A valine lies exposed on one strand of the target, a CYTH domain-containing protein from the Terrabacteria group, offering a partner both a greasy side chain and backbone available for hydrogen bonds. Our starting design, a 67-residue minibinder, lays its first helix across that valine and its second over neighbouring strands.

The target sequence: MKEFERKQIVTKEKYIELHDNLKNFNSKQVLQINYYYDNDELYLYNNNQTLRVRQIEDKLKLEYKYNKSDFNNLRICDEFTTYLISLPNVLKNPIKIEDMNTYKNIGVLITERTNYKLNDFIVSLDKNLYLGIIDYEIEIESNNLFDEHNIHDIINELGLSFKQQSVSKYIRFINQLKIQDKFYDI

The starting binder: DQAQRILDQLFAHFAAYIRDSEESGDPDPETIEELLAVIRQHARKDFGLRLTNEEVLEEHRRFLRRQ

Predicted starting complex, target first:
């Protein structure tokens, strides 16, 4: 299913303001536990790919994304998802894109997500926890193209521009890992 | 090793969440319980330790003293 989305990193102050602006809409909060998988060479990171197991409560979902291109603020990617019974330490050739690849769990990022339902849009406010850091992110999603007229009014009312979309949570996780110069001698 | 790295990251995430909640005055008890549960799950799975929430909180306090 195709979704139309925009996402932007915001300050903590803006994050708090956005919650206050959206408080009268129906909302649901969920904790997402994201376990990232890659090899020692960070092949997936270096090739615009993300492999993760996302846990929500007792459900584990294996997710794969391959970002082939960005076109006019639209990200085009291949996605694969399936459910798992248990959290693996290692994934061996899980998606048959590259033969004989072995990917290990390299870390965990936790997202506290609040979803606000605005008519035909979903606004998600994320508090992301990774490597001792918190960042804050807003995402606006719609299910169809006919709603794009109304999204500009919402964006303007929230004081947002989305001039530059945020890089993926996985890229931010790896970039922080590199900055902290943590050597995981595995 | 891999298991210790994951557990260390989970404690760092918990510490960051607590610090952020104290700044905003808005801790969510359900999120705290879920974070503690994840830490307990990994301690049991990877180290064979059956921790209570109080024991996890004690380890969190030890983690903070090492910072």
């Amino acid at each position: 299913m195709k979704e139309f989305e925009r996402k932007q990193i915001v300050t903590k102050e803006k994050y708090i303001e956005l919650h206050d602006n959206l408080k009268n809409f129906n909302s649901k909060q969920v904790l997402q536990i994201n376990y990232y998988y890659d090899n020692d060479e960070l092949y997936l990171y270096n090739n615009n790919q993300t492999l993760r197991v996302r846990q929500i409560e007792d459900k584990l979902k294996l997710e794969y994304k391959y970002n082939k291109s960005d076109f006019n603020n639209l990200r085009i990617c291949d996605e694969f998802t399936t459910y798992l019974i248990s959290l693996p330490n290692v994934l061996k050739n899980p998606i048959k894109i590259e033969d004989m690849n072995t990917y290990k769990n390299i870390g965990v990022l936790i997202t506290e997500r609040t979803n606000y339902k605005l008519n035909d849009f979903i606004v998600s406010l994320d508090k992301n926890l990774y490597l001792g850091i918190i960042d804050y992110e807003i995402e606006i999603e719609s299910n169809n193209l006919f709603d794009e007229h109304n999204i500009h009014d919402i964006i303007n009312e929230l004081g947002l521009s989305f001039k530059q979309q945020s890089v993926s949570k996985y890229i931010r996780f790896i970039n922080q890992l590199k900055i902290q110069d943590k050597f995981y001698d595995i | 090793d891999q298991a210790q790295r994951i557990l260390d990251q989970l404690f760092a995430h918990f510490a960051a969440y607590i610090r952020d909640s104290e700044e905003s005055g808005d801790p969510d008890p359900e999120t705290i319980e879920e974070l503690l549960a994840v830490i307990r799950q990994h301690a049991r799975k990877d180290f064979g330790l059956r921790l209570t929430n109080e024991e996890v909180l004690e380890e969190h306090r030890r983690f903070l003293r090492r910072q």

The valine is target Val108. Every structure and every effect on binding here comes from computation, not experiment. Each mutant is built on, and compared with, the best design so far, which we call the template.

Does Q2I improve the binder's affinity for the target? Yes, predicted affinity improves. At the start of helix 1, binder Gln2 touches target Asn105 and hydrogen-bonds to its backbone. Isoleucine rests against target Asn89 and Lys104 instead, suggesting that nonpolar packing serves this edge better. Farther along, binder Arg19 gains a hydrogen bond to the backbone of target Gly132. Q2I joins the template.

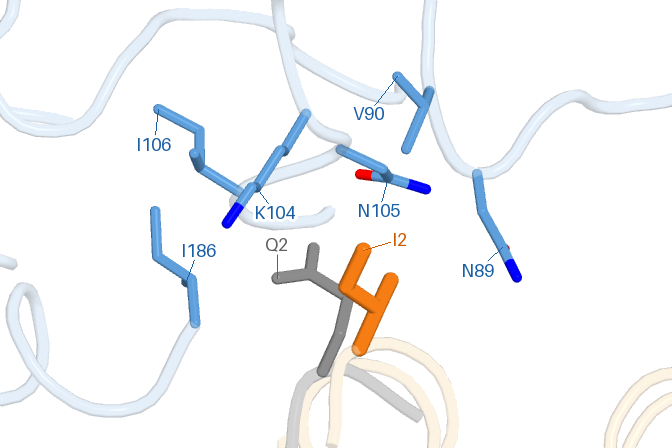
Q2I near target Asn89, Lys104 and Asn105, with the old side chain in gray, the new one in orange and target residues in blue. In every panel, a dashed line is a polar contact in that particular model; a bond that most other predictions lack is treated as absent in the text.

Would ordering Q9Y with D20E give us a better binder? No, a far worse one is predicted. In helix 1, Gln9 bonds to the backbone of target Val108, while Asp20 forms salt bridges with target Lys12 and Lys127 and a hydrogen bond with Tyr136. The mutant cannot be placed reliably on the target, so contacts cannot explain the loss, and neither replacement can be blamed alone.

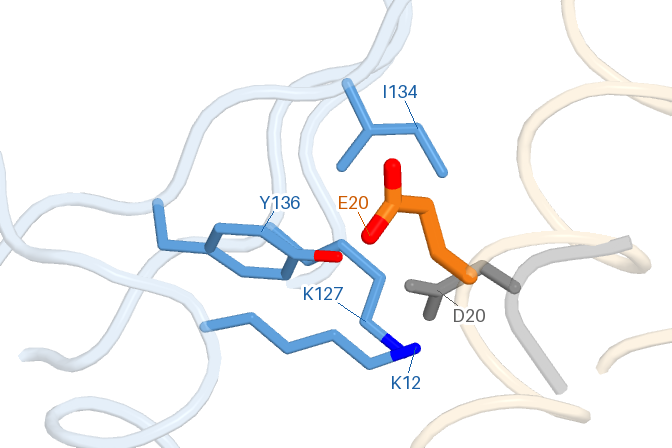
D20E, laid onto the template's pose, beside target Lys12, Lys127, Ile134 and Tyr136.

Can the H13T mutant out-bind the template? No, the prediction is a tie. Midway along helix 1, His13 bonds to the backbone of target Val108 and Leu131 and nestles against Val108, Ile110, Leu129 and Tyr130. The smaller threonine retains only Ile110. New contacts elsewhere, including a hydrogen bond from binder Gln9 to the backbone of target Ile106, may compensate.

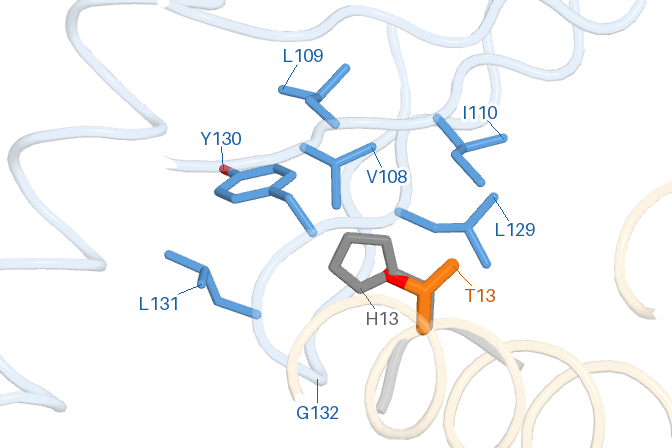
H13T among target Val108, Ile110, Leu129, Tyr130 and Leu131.

Is binding better after L35P, or not? It's predicted to be far worse. Leu35, in helix 2, leans on target Ile110, whereas proline finds no lasting contact. Proline also lacks the backbone hydrogen a helix relies on, so distortion may explain why binder Glu23 and Asp28 lose their links to target Lys12 and Gln29.

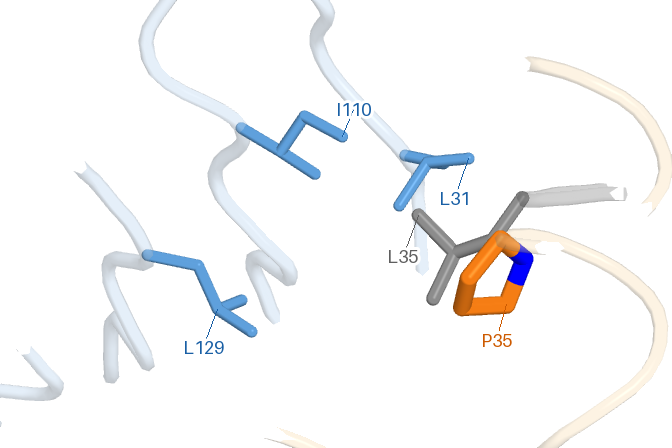
L35P beside target Leu31, Ile110 and Leu129.

What does H13I together with F63W do to affinity? It raises the computed affinity. Binder Ile13 gives up histidine's hydrogen bonds but still touches target Val108, Ile110, Leu129 and Tyr130, a hydrophobic patch that plausibly suits it. Position 63, in helix 3, stays off the target as either residue. That makes Ile13 the likelier cause, though the pair cannot be separated. Both replacements join Q2I in the template.

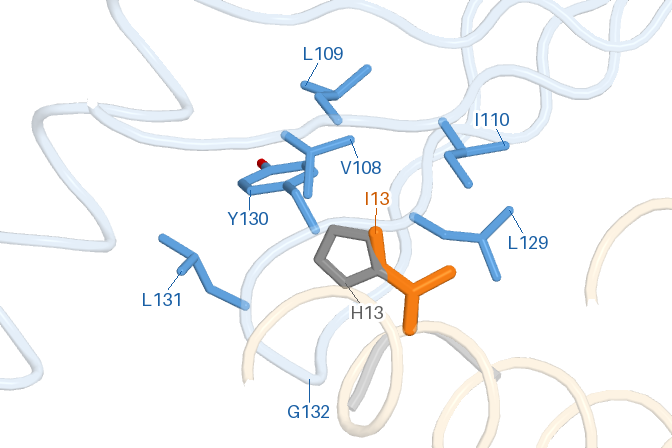
H13I among target Val108, Ile110, Leu129 and Tyr130.

Do E34K and Q41K improve affinity? No, modelled affinity is steady. Both sit in helix 2. Lys34 touches target Leu31 as glutamate does, so the carbon stem probably matters more there than the charge. Lys41 only grazes target Gln55, giving up the hydrogen bond made by binder Gln41.

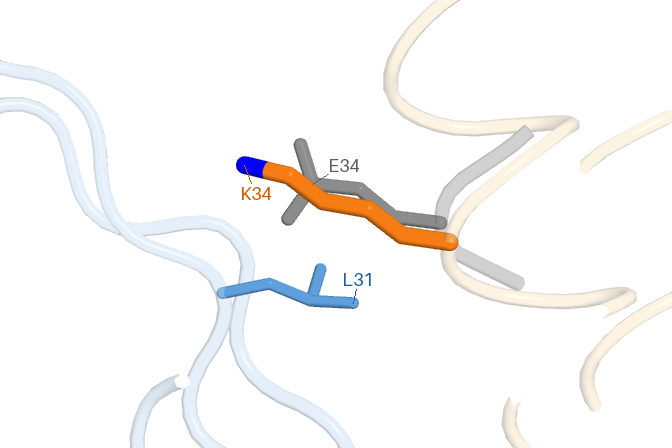
E34K next to target Leu31.

Would E23N give us a better binder than we have now? No, the prediction is an equivalent one. Late in helix 1, Glu23 forms a salt bridge with target Lys12, and the shorter, neutral asparagine has no stable partner. The bridge seems to add little, perhaps because binder Asp20 already pairs with that lysine.

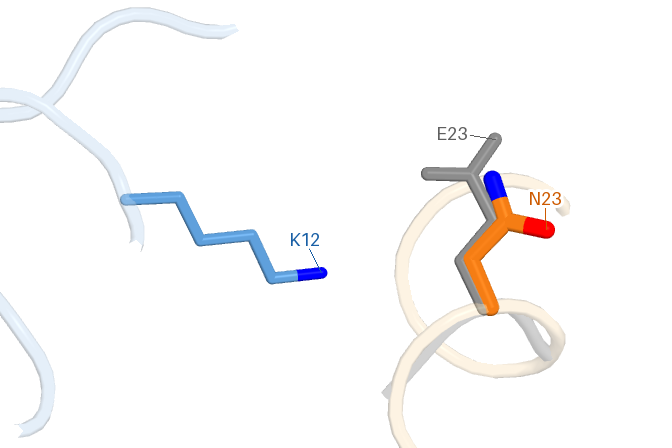
E23N next to target Lys12.

Can Q9M out-bind the template? No, it is expected to tie. Methionine drops binder Gln9's hydrogen bond to the backbone of target Val108, keeps its contacts with Gly107 and Leu131, and adds packing against Val108 and Phe173. More hydrophobic contact for less hydrogen bonding looks like an even trade.

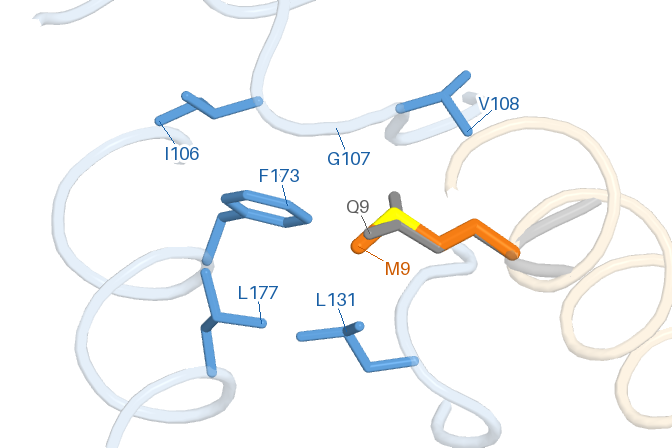
Q9M near target Gly107, Val108, Leu131 and Phe173.

Is binding better after Q9L plus K45L? Not better; predicted binding is unchanged. Binder Leu9 sits against target Gly107 and Val108 without glutamine's hydrogen bond or its contact with Leu131. In helix 2, Leu45 loses lysine's contact with target Leu87. Greasier side chains presumably help little unless they find more surface to cover.

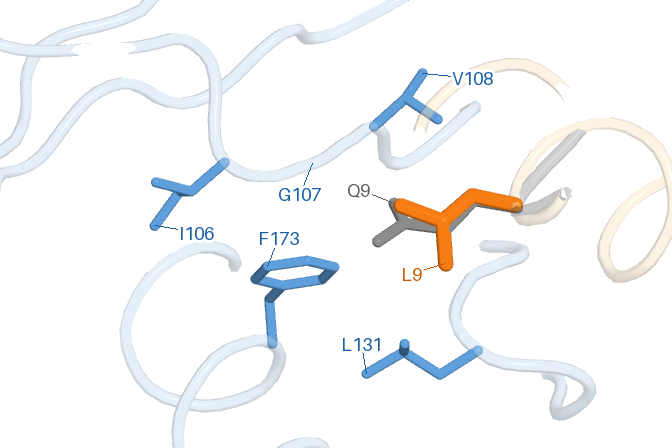
Q9L near target Gly107, Val108 and Leu131.

What does Q41F do to affinity? Nothing meaningful, as computed. This helix 2 position exchanges a hydrogen bond to target Gln55 for ring packing against target Leu87. With a polar and a nonpolar partner both in reach, either chemistry appears acceptable.

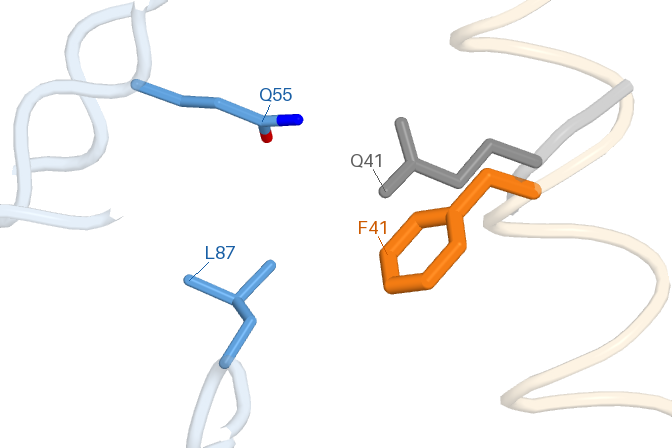
Q41F with target Gln55 and Leu87.

Does Y17L improve affinity? No, predicted affinity stays level. In the template, Tyr17 of helix 1 rests on target Leu129, and leucine does the same. Hydrophobic contact seems sufficient here, even though some polar links disappear elsewhere, such as that between binder Thr31 and target Glu112.

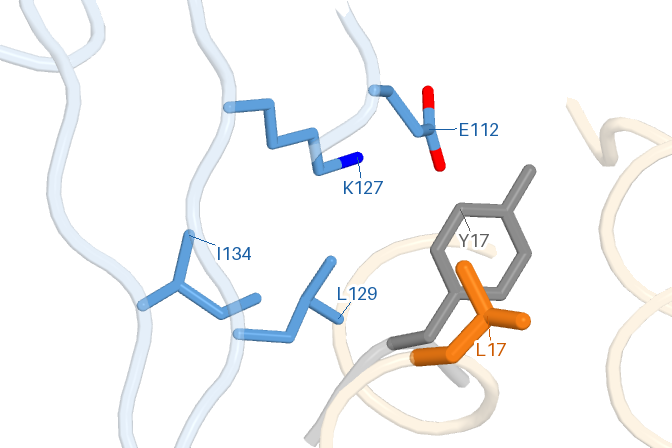
Y17L near target Glu112, Lys127, Leu129 and Ile134.

Would ordering V38I get us a better binder? No, we should expect an equivalent one. Valine and isoleucine both meet target Ile33 from helix 2, and the extra carbon finds no new partner.

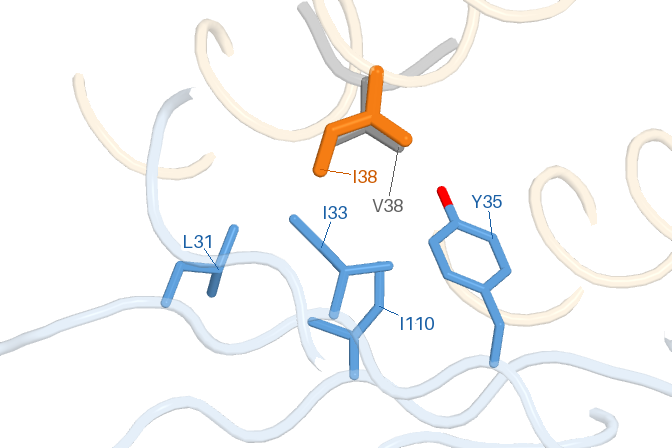
V38I near target Leu31, Ile33, Tyr35 and Ile110.

Can a mutant carrying R5L and D20N out-bind the template? No, the two tie in the prediction. Binder Leu5 lies against target Ile106, replacing arginine's hydrogen bonds to the backbone of Asn105 and Ile106. Binder Asn20 loses the salt bridges to target Lys12 and Lys127 but keeps a backbone hydrogen bond with Lys12, the bond to Tyr136 and contact with Ile134. Shape may count for more than charge at position 20, unless the two replacements offset each other.

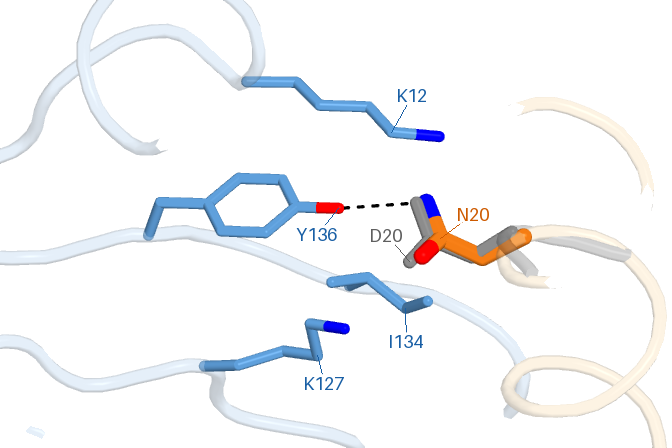
D20N beside target Lys12, Lys127, Ile134 and Tyr136.

Is binding better after I13W, or not? Modelled binding is far worse. Despite its size, binder Trp13 touches only target Ile110 and Leu129, losing Val108 and Tyr130. Lost contacts alone are an unlikely explanation, since threonine touches less yet matches histidine. More probably, the rigid double ring is too bulky to let the helix settle.

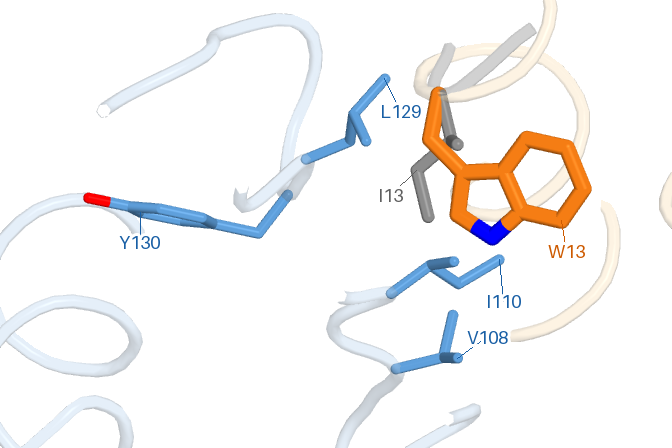
I13W among target Val108, Ile110, Leu129 and Tyr130.

What does A12H do to affinity? Predicted affinity holds steady. Ala12, in helix 1, merely brushes target Leu131 and Gly132, and histidine does no more. The position seems to lie on the rim, with room to spare and little to grip.

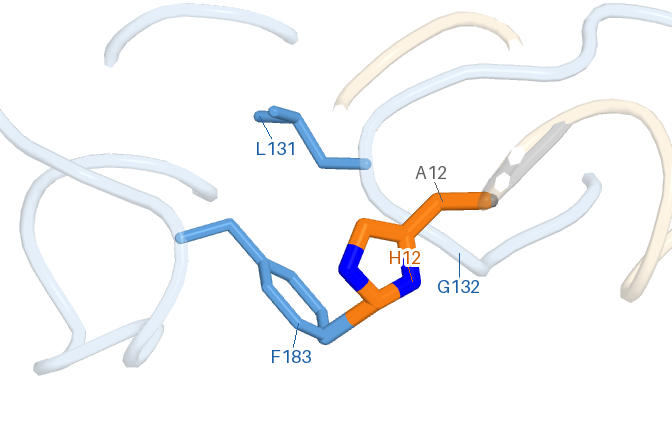
A12H near target Leu131, Gly132 and Phe183.

Do R5M and Q9N improve affinity? No, computed affinity is about the same. Binder Met5 trades arginine's hydrogen bonds for packing along target Asn105, Ile106 and Gly107, while binder Asn9 preserves the bond to the backbone of target Val108. Nearby, binder Ile6 gains contact with that valine and binder Leu10 loses it, a reshuffle with no apparent net benefit.

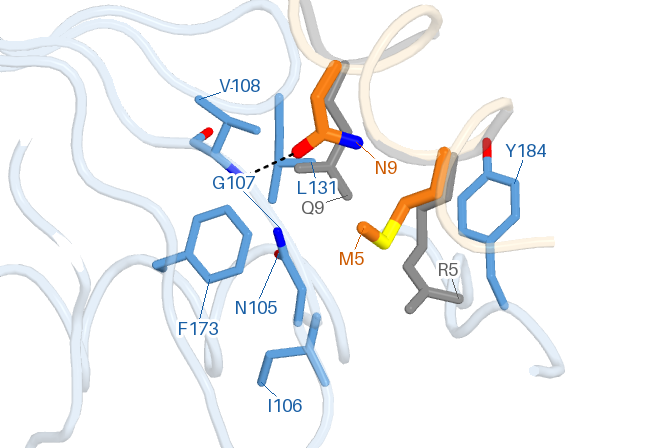
R5M and Q9N along target Asn105, Ile106, Gly107 and Val108.

The best design overall carries Q2I, H13I and F63W. It is predicted to bind far better than the start, and its interface is modelled with confidence.

Its sequence: DIAQRILDQLFAIFAAYIRDSEESGDPDPETIEELLAVIRQHARKDFGLRLTNEEVLEEHRRWLRRQ

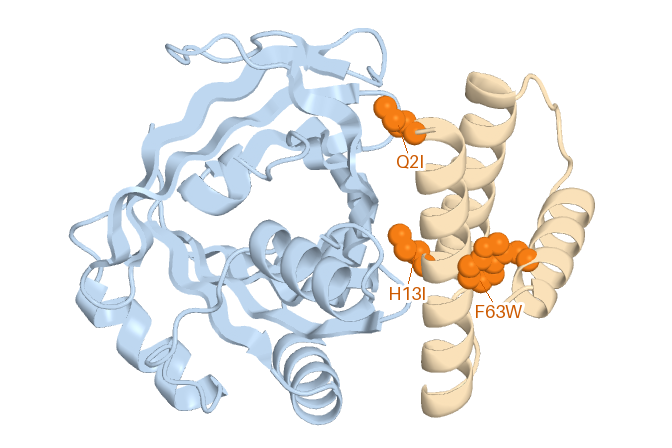
The whole final complex, with the target in pale blue, the binder in pale orange and the side chains changed by Q2I, H13I and F63W as orange spheres.

So what does this target want? The predictions favor two intact helices covering the hydrophobic strands around target Val108, Ile110 and Leu129. At the centre, binder position 13 does best with a medium-sized hydrophobic side chain, though isoleucine's gain is seen only alongside F63W. Isoleucine is also favored over glutamine at position 2. Binder Ile6, Leu10, Tyr17, Leu35 and Val38 fill out the nonpolar face, with leucine acceptable at 17 and isoleucine at 38.

At the polar end, binder position 20 engages target Lys12 and Tyr136 as either aspartate or asparagine, suggesting a short hydrogen-bonding side chain suits it. Binder positions 5, 12, 23, 34, 41 and 45 tolerate the replacements tried without predicted gain, and position 9 accepts methionine, leucine or asparagine, although several of these are tested only in pairs. The predictions argue against tryptophan at 13, proline at 35, and the combination of tyrosine at 9 with glutamate at 20.